The target is the glycine cleavage system H protein from bacteria.

Target sequence: MSVPTDLLYSKDHEWVKKEADGKVRIGITEFAQKELGDIVFVELPEVGAELSAGDSFGSVESVKTVSELYAPVNGVVSEINDELEDSPEFVNESPYEKAWMIELESVDESAFEQLLDAAAYEKLIG

Starting binder: SRAEVRWVIRQLRPFMQEHGAFEGALRIFRKVAKDPDYRRRMRDVFRAGGDPEAVKALMREVQ

Computed backbone of the complex, before any changes:
Amino acid sequence: MSVPTDLLYSKDHEWVKKEADGKVRIGITEFAQKELGDIVFVELPEVGAELSAGDSFGSVESVKTVSELYAPVNGVVSEINDELEDSPEFVNESPYEKAWMIELESVDESAFEQLLDAAAYEKLIG
Amino acid sequence: SRAEVRWVIRQLRPFMQEHGAFEGALRIFRKVAKDPDYRRRMRDVFRAGGDPEAVKALMREVQ
Repeated sequence: MSVPTDLLYSKDHEWVKKEADGKVRIGITEFAQKELGDIVFVELPEVGAELSAGDSFGSVESVKTVSELYAPVNGVVSEINDELEDSPEFVNESPYEKAWMIELESVDESAFEQLLDAAAYEKLIG
Repeated sequence: SRAEVRWVIRQLRPFMQEHGAFEGALRIFRKVAKDPDYRRRMRDVFRAGGDPEAVKALMREVQ
């Protein structure tokens, strides 16, 4: 199981990709989607929602279970991935590319200090 | 609506668990998400008390 080296990770299996303009994109990891199984529904917040690190921002539902999505960093939702409404299977098929979930702006960079790099995350899922 | 999709899925999952009826579950959940008529009919069955034979009949339509 390959863990991308250019991302940061939470203990709740969300990934964070730093984007241009100080924005970030967030989704769930390959490990998380494998543990959940086939995803049938993704619930995301509205654009403009203000999040603190640790806040629930939505949920994913598989055939087996429901999992809450937790914001790995603070920010304001600037965009959501509307494709996941019609194509929740992208979470299984392409967790790091097609299945980004939210984009945050106004991110406090100090929040990145609590995140795991790829090596630390790989050790966590071990 | 998105809320209705979520509600119906959350009724179906424990039904499938209780009855051991996961054959074709992925196709069924996808149809609930994408087909408003099928979703409404399944919703109505669960609102009426979730008669197992009625639920299974709707599930068989997809399988």

Every structure and outcome here is computed; none comes from a measurement.

## Design 1: F29E

Phe29, on the binder's second helix, rests against the target's Val40 and Val63. F29E is expected to weaken binding greatly, and the starting design remains the current lead. The variant has no reliable placement on the target, probably because burying a carboxylate between two valines strips it of water and offers no partner in return.

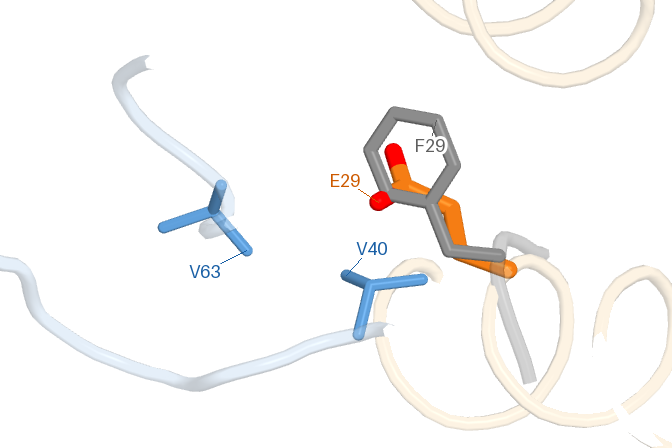
F29E beside target Val40 and Val63, with the old side chain in gray, the new one in orange and target residues in blue. These views use one predicted model apiece and draw its polar contacts as dashes; the text goes by what most predictions agree on, which may be fewer bonds.

## Design 2: R6K/R13A

On the binder's first helix, Arg6 touches target Phe41 and forms a salt bridge with Glu43. Binder Arg13 pairs with target Glu61, hydrogen-bonds to the backbone of Ser62 and Val63, and lies along Lys64 and Thr65. In the R6K/R13A variant, predicted binding is much weaker than in the current lead. No trustworthy complex emerges. Lysine keeps the charge while alanine can make none of arginine's side-chain bonds, so R13A is the likelier cause, though the pair cannot prove it.

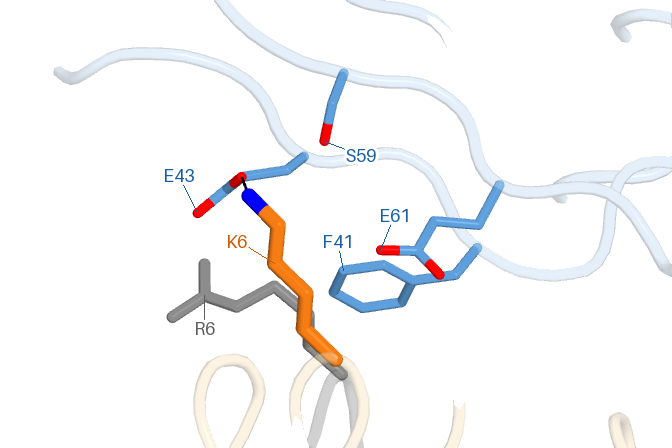
R6K with target Phe41, Glu43, Ser59 and Glu61.

## Design 3: R30N

Binder Arg30 only grazes target Glu89. R30N likely makes for a looser binder than the current lead. Asn30 brushes target Val40 instead, and such faint contacts do not explain the loss.

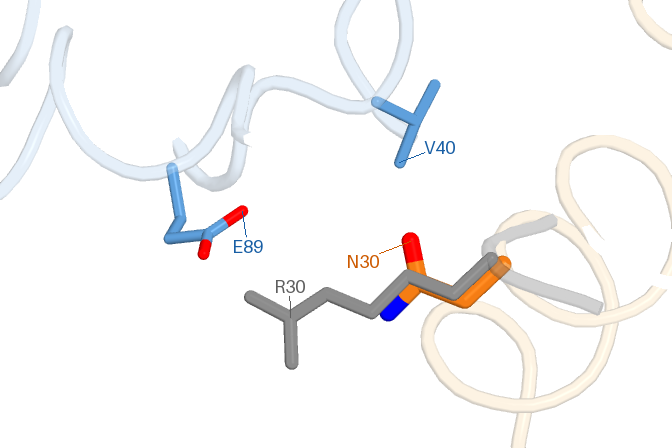
R30N with target Val40 and Glu89.

## Design 4: R10K/F22Q

Binder Arg10 forms a salt bridge with target Glu61, and Phe22, in a binder loop, touches target Val63. Where R10K/F22Q is made, modelled affinity slips. Neither new residue keeps a steady hold on the target, and small rearrangements, including a hydrogen bond from binder Arg6 to target Ser59, do not compensate. The lost charge pair, the lost nonpolar contact or both could be responsible.

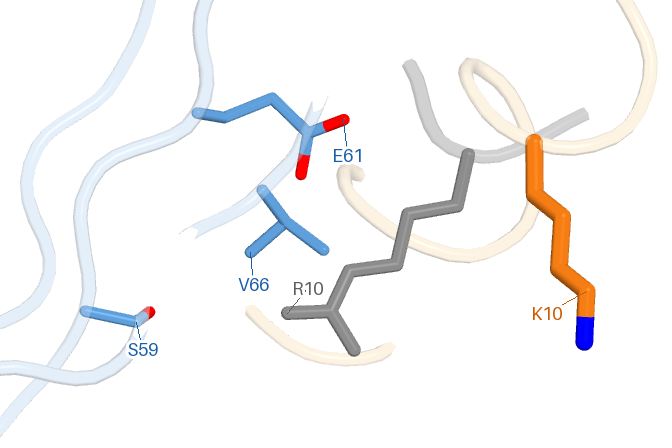
R10K with target Ser59, Glu61 and Val66.

## Design 5: R13Q

Binder Arg13 engages both target Glu61 and the stretch from Ser62 to Thr65. R13Q renders the binder less potent at binding in the prediction. Gln13 still lies along that stretch and hydrogen-bonds to the backbone of Ser62 and Thr65, but the salt bridge and the bond to Val63 are gone. A neutral donor apparently does only part of arginine's job.

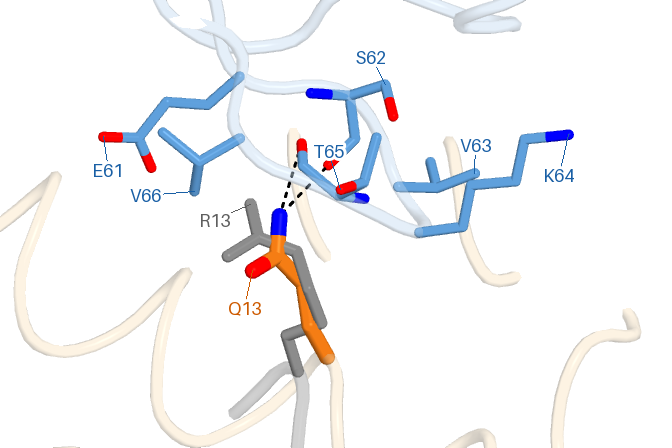
R13Q with the target segment from Glu61 to Val66.

## Design 6: R6K/I9L

Binder Arg6 and Ile9 both touch target Phe41, and Arg6 also pairs with target Glu43. Here's the takeaway for R6K/I9L: predicted binding improves, and this design becomes the current lead. Lys6 and Leu9 keep the same partners, so the contacts alone do not explain the gain. The new shapes may fit better around the aromatic ring, but neither change can be credited separately.

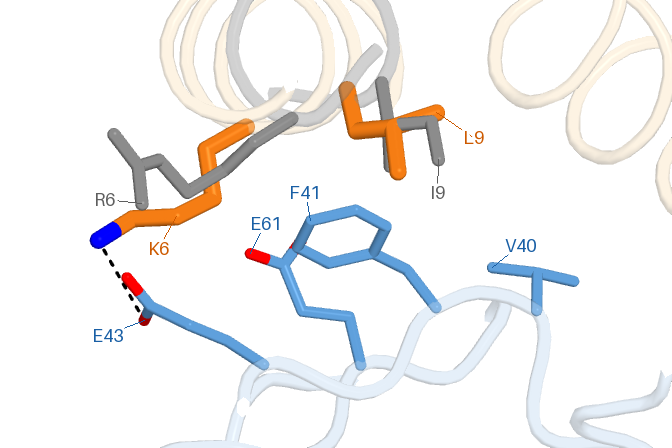
R6K/I9L with target Val40, Phe41, Glu43 and Glu61.

## Design 7: R10V

In the new lead, binder Arg10 pairs with target Glu61 and touches Val66. R10V is expected to weaken binding sharply. The binder can no longer be placed with confidence. Valine is short and uncharged, which suggests that a nonpolar group near Val66 is no substitute for reaching the glutamate.

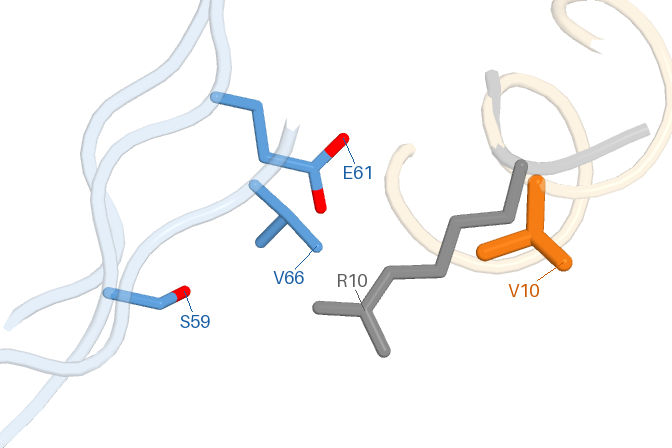
R10V with target Ser59, Glu61 and Val66.

## Design 8: R13I

Binder Arg13 still bonds to target Glu61 and the backbone of Ser62 and Val63, while touching Thr65. In the R13I variant, computed binding is far weaker than in the current lead, with no dependable bound arrangement. Isoleucine's side chain offers neither charge nor hydrogen bonds, plausibly why it costs more than glutamine does.

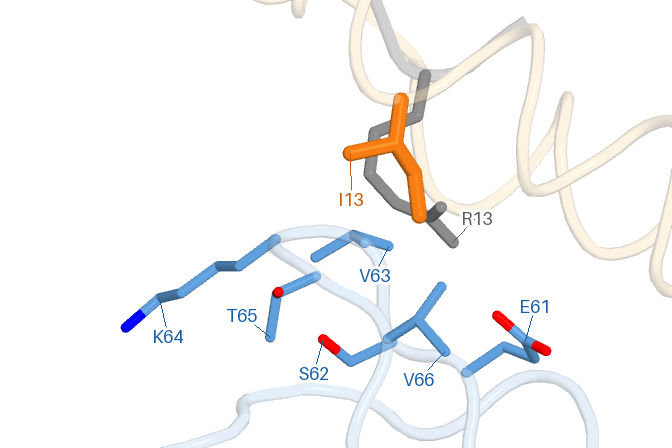
R13I with the target segment from Glu61 to Val66.

## Design 9: V5F/F29I

Binder Val5 sits against target Phe41, and binder Phe29 against target Val40 and Val63. V5F/F29I likely makes the binder looser than the current lead. Both new residues keep those partners, and binder Leu9 gains contact with target Glu61. However, binder Lys6 loses its close packing with target Glu43, and binder Lys34 its hydrogen bond to the backbone of target Asp86. Extra bulk at position 5 or shorter reach at 29 may shift how the helices sit.

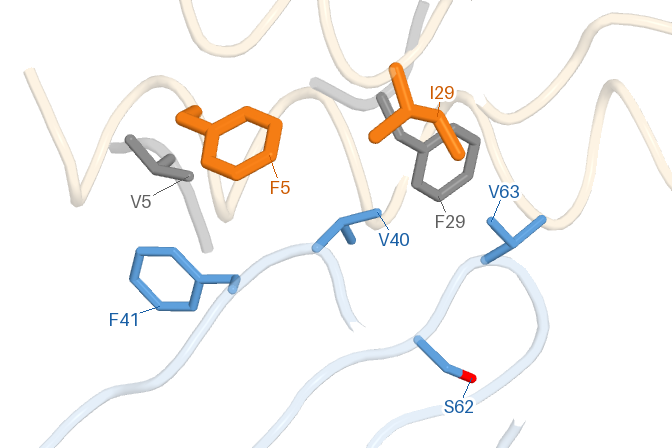
V5F/F29I with target Val40, Phe41, Ser62 and Val63.

## Design 10: R2Y/R10K

Binder Arg2 touches target Phe41, bonds to the Val42 backbone and pairs with Glu85; binder Arg10 reaches target Glu61 and Val66. Where R2Y/R10K is made, predicted affinity drops. Tyr2 lies against target Phe41 and Glu43 without the old polar bonds, and Lys10 again finds no lasting partner. Either change may be costly, but lysine seems unable to stand in for arginine's longer reach at position 10.

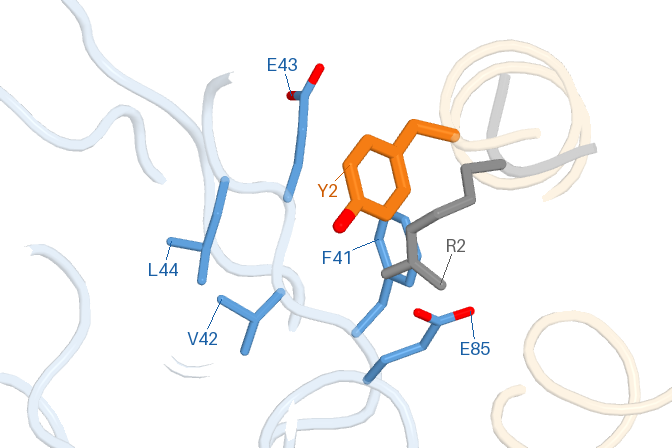
R2Y with target Phe41, Val42, Glu43, Leu44 and Glu85.

## Design 11: K6I/L26N

Binder Lys6 touches target Phe41 and pairs with Glu43, while binder Leu26 covers target Asp38 and Val63. K6I/L26N is predicted to render the binder much less potent at binding. Ile6 keeps its neighbours but cannot form the salt bridge, and Asn26 hydrogen-bonds to Asp38 but leaves Val63. The new bond probably cannot repay the combined loss of a charge pair and a nonpolar contact.

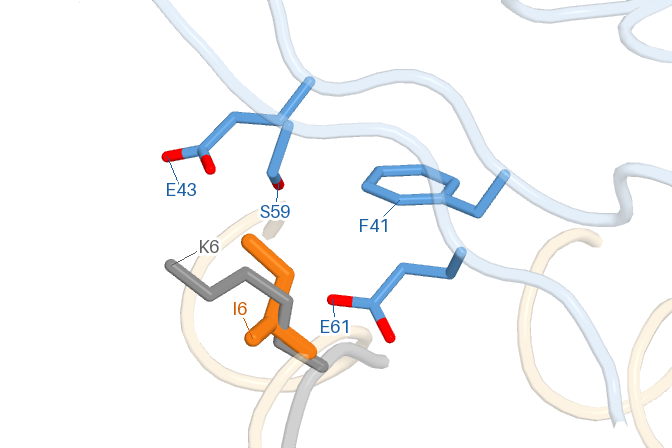
K6I with target Phe41, Glu43, Ser59 and Glu61.

## Design 12: F29I/K34N

Binder Phe29 covers target Val40 and Val63, and binder Lys34 bonds to the backbone of target Asp86. The takeaway for F29I/K34N is that modelled binding deteriorates severely. The complex is too uncertain for its contacts to be read. Both replacements are shorter, so the second helix may lose its grip at both places.

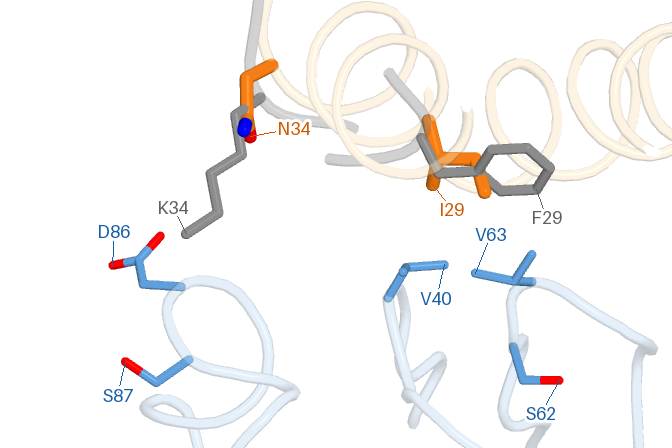
F29I/K34N with target Val40, Ser62, Val63, Asp86 and Ser87.

## Design 13: V5I/F29M

Binder Val5 meets target Phe41, and binder Phe29 meets target Val40 and Val63. V5I/F29M is expected to improve binding, and both changes join R6K/I9L in the current lead. The new residues keep the old partners. In addition, binder Leu9 reaches target Glu61, and binder Arg30 touches target Val40 and bonds to the Ile39 backbone. Isoleucine may add useful nonpolar bulk, and flexible methionine may mould itself to the valines, but their contributions cannot be separated.

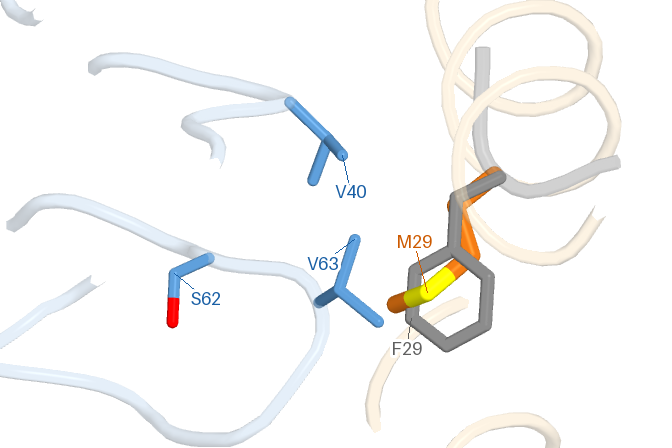
F29M with target Val40, Ser62 and Val63.

## Design 14: L9F/L26V

Binder Leu9 now rests on target Glu61, and binder Leu26 on target Asp38 and Val63. In the L9F/L26V variant, predicted binding is about as strong as in the current lead, which stays in place. Phe9 spreads over target Val40, Phe41 and Glu61, while Val26 loses Val63. Among other shifts, binder Ala25 picks up target Val63, and binder Gln17 loses a hydrogen bond to the backbone of target Lys64. The gains and losses may simply cancel.

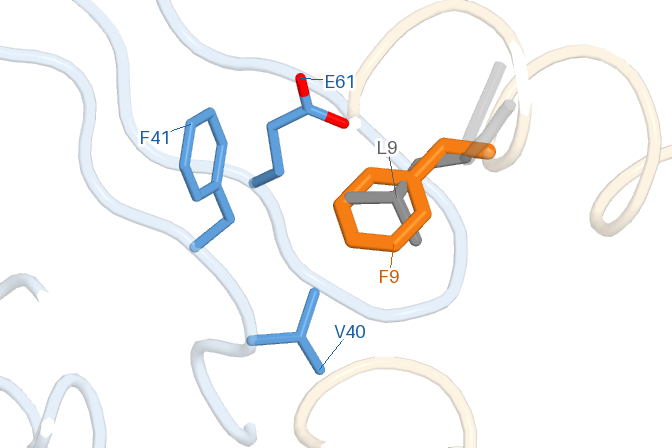
L9F with target Val40, Phe41 and Glu61.

## Design 15: M29V

Binder Met29 spans target Val40 and Val63. M29V likely makes for a far looser binder than the current lead, and no convincing bound structure results. Being nonpolar is evidently not enough here. Valine is short and branches next to the backbone, so it may both fall short of the target and suit the helix poorly. The losses in both designs carrying isoleucine here fit that reading.

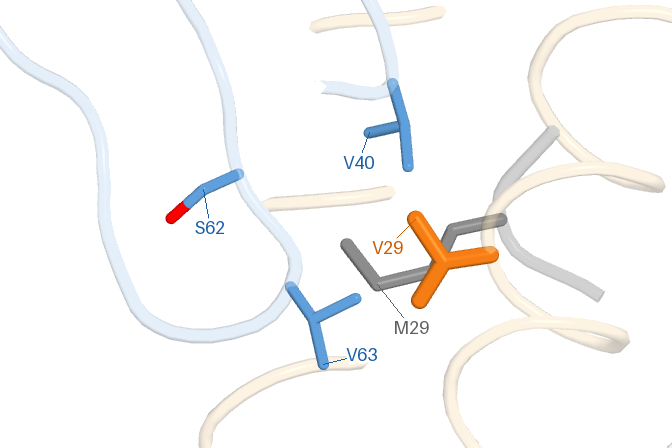
M29V with target Val40, Ser62 and Val63.

## Design 16: A33V

Binder Ala33 touches target Phe41 from the second helix. Where A33V is made, computed affinity climbs, and the design becomes the current lead. Val33 keeps that contact, and its extra methyl groups probably fill space beside the ring. The gain comes even though binder Arg30 lets go of target Ile39 and Val40, and binder Lys34 keeps only its hydrogen bond to target Asp86.

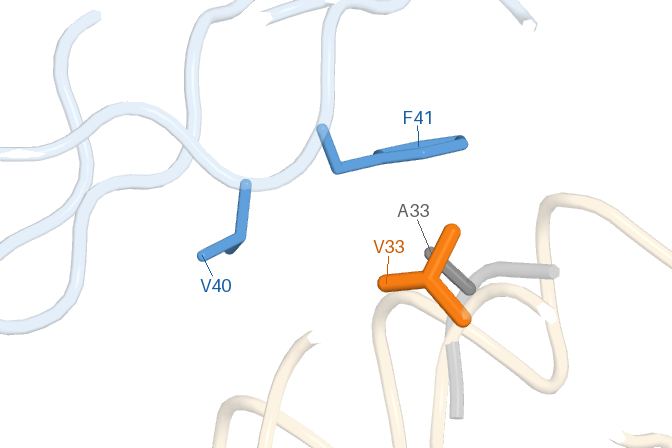
A33V with target Val40 and Phe41.

## What the target wants

The best design overall carries V5I/R6K/I9L/F29M/A33V. It is predicted to bind far better than the starting design, and its interface is modelled with confidence.

Final binder: SRAEIKWVLRQLRPFMQEHGAFEGALRIMRKVVKDPDYRRRMRDVFRAGGDPEAVKALMREVQ

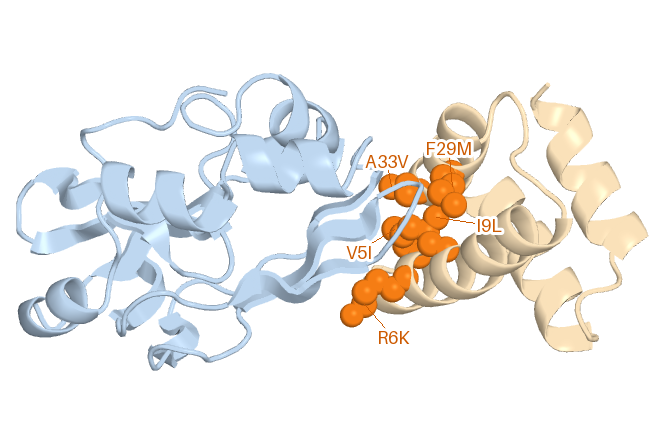
The final complex, with the target in pale blue, the binder in pale orange and side chains that differ from the start as orange spheres.

The predictions favor a fitted nonpolar surface over the target's Val40, Phe41 and Val63. Binder Ile5 and Val33 meet the phenylalanine, Met29 spans the valines, and Leu26 adds cover over target Val63. Position 29 appears to need a long nonpolar side chain, such as methionine or phenylalanine. Position 9 takes leucine and tolerates phenylalanine, at least alongside L26V.

Around that patch, the predictions favor positive charges that reach the target's glutamates. Lysine or arginine at binder position 6 serves target Glu43, while target Glu61 is best met by arginines at 10 and 13, with Arg13 also gripping the adjacent backbone. Binder Gln17 and Lys34 add hydrogen bonds to the backbone of target Lys64 and Asp86.

The predictions argue against replacing binder Arg10 or Arg13, putting an acidic or short, branched residue at 29, or putting asparagine at 30. Less certainly, because the evidence comes from paired changes, they also disfavor aromatic residues at 2 and 5, loss of the charge at 6, polar residues at 22 and 26, and a shorter side chain at 34.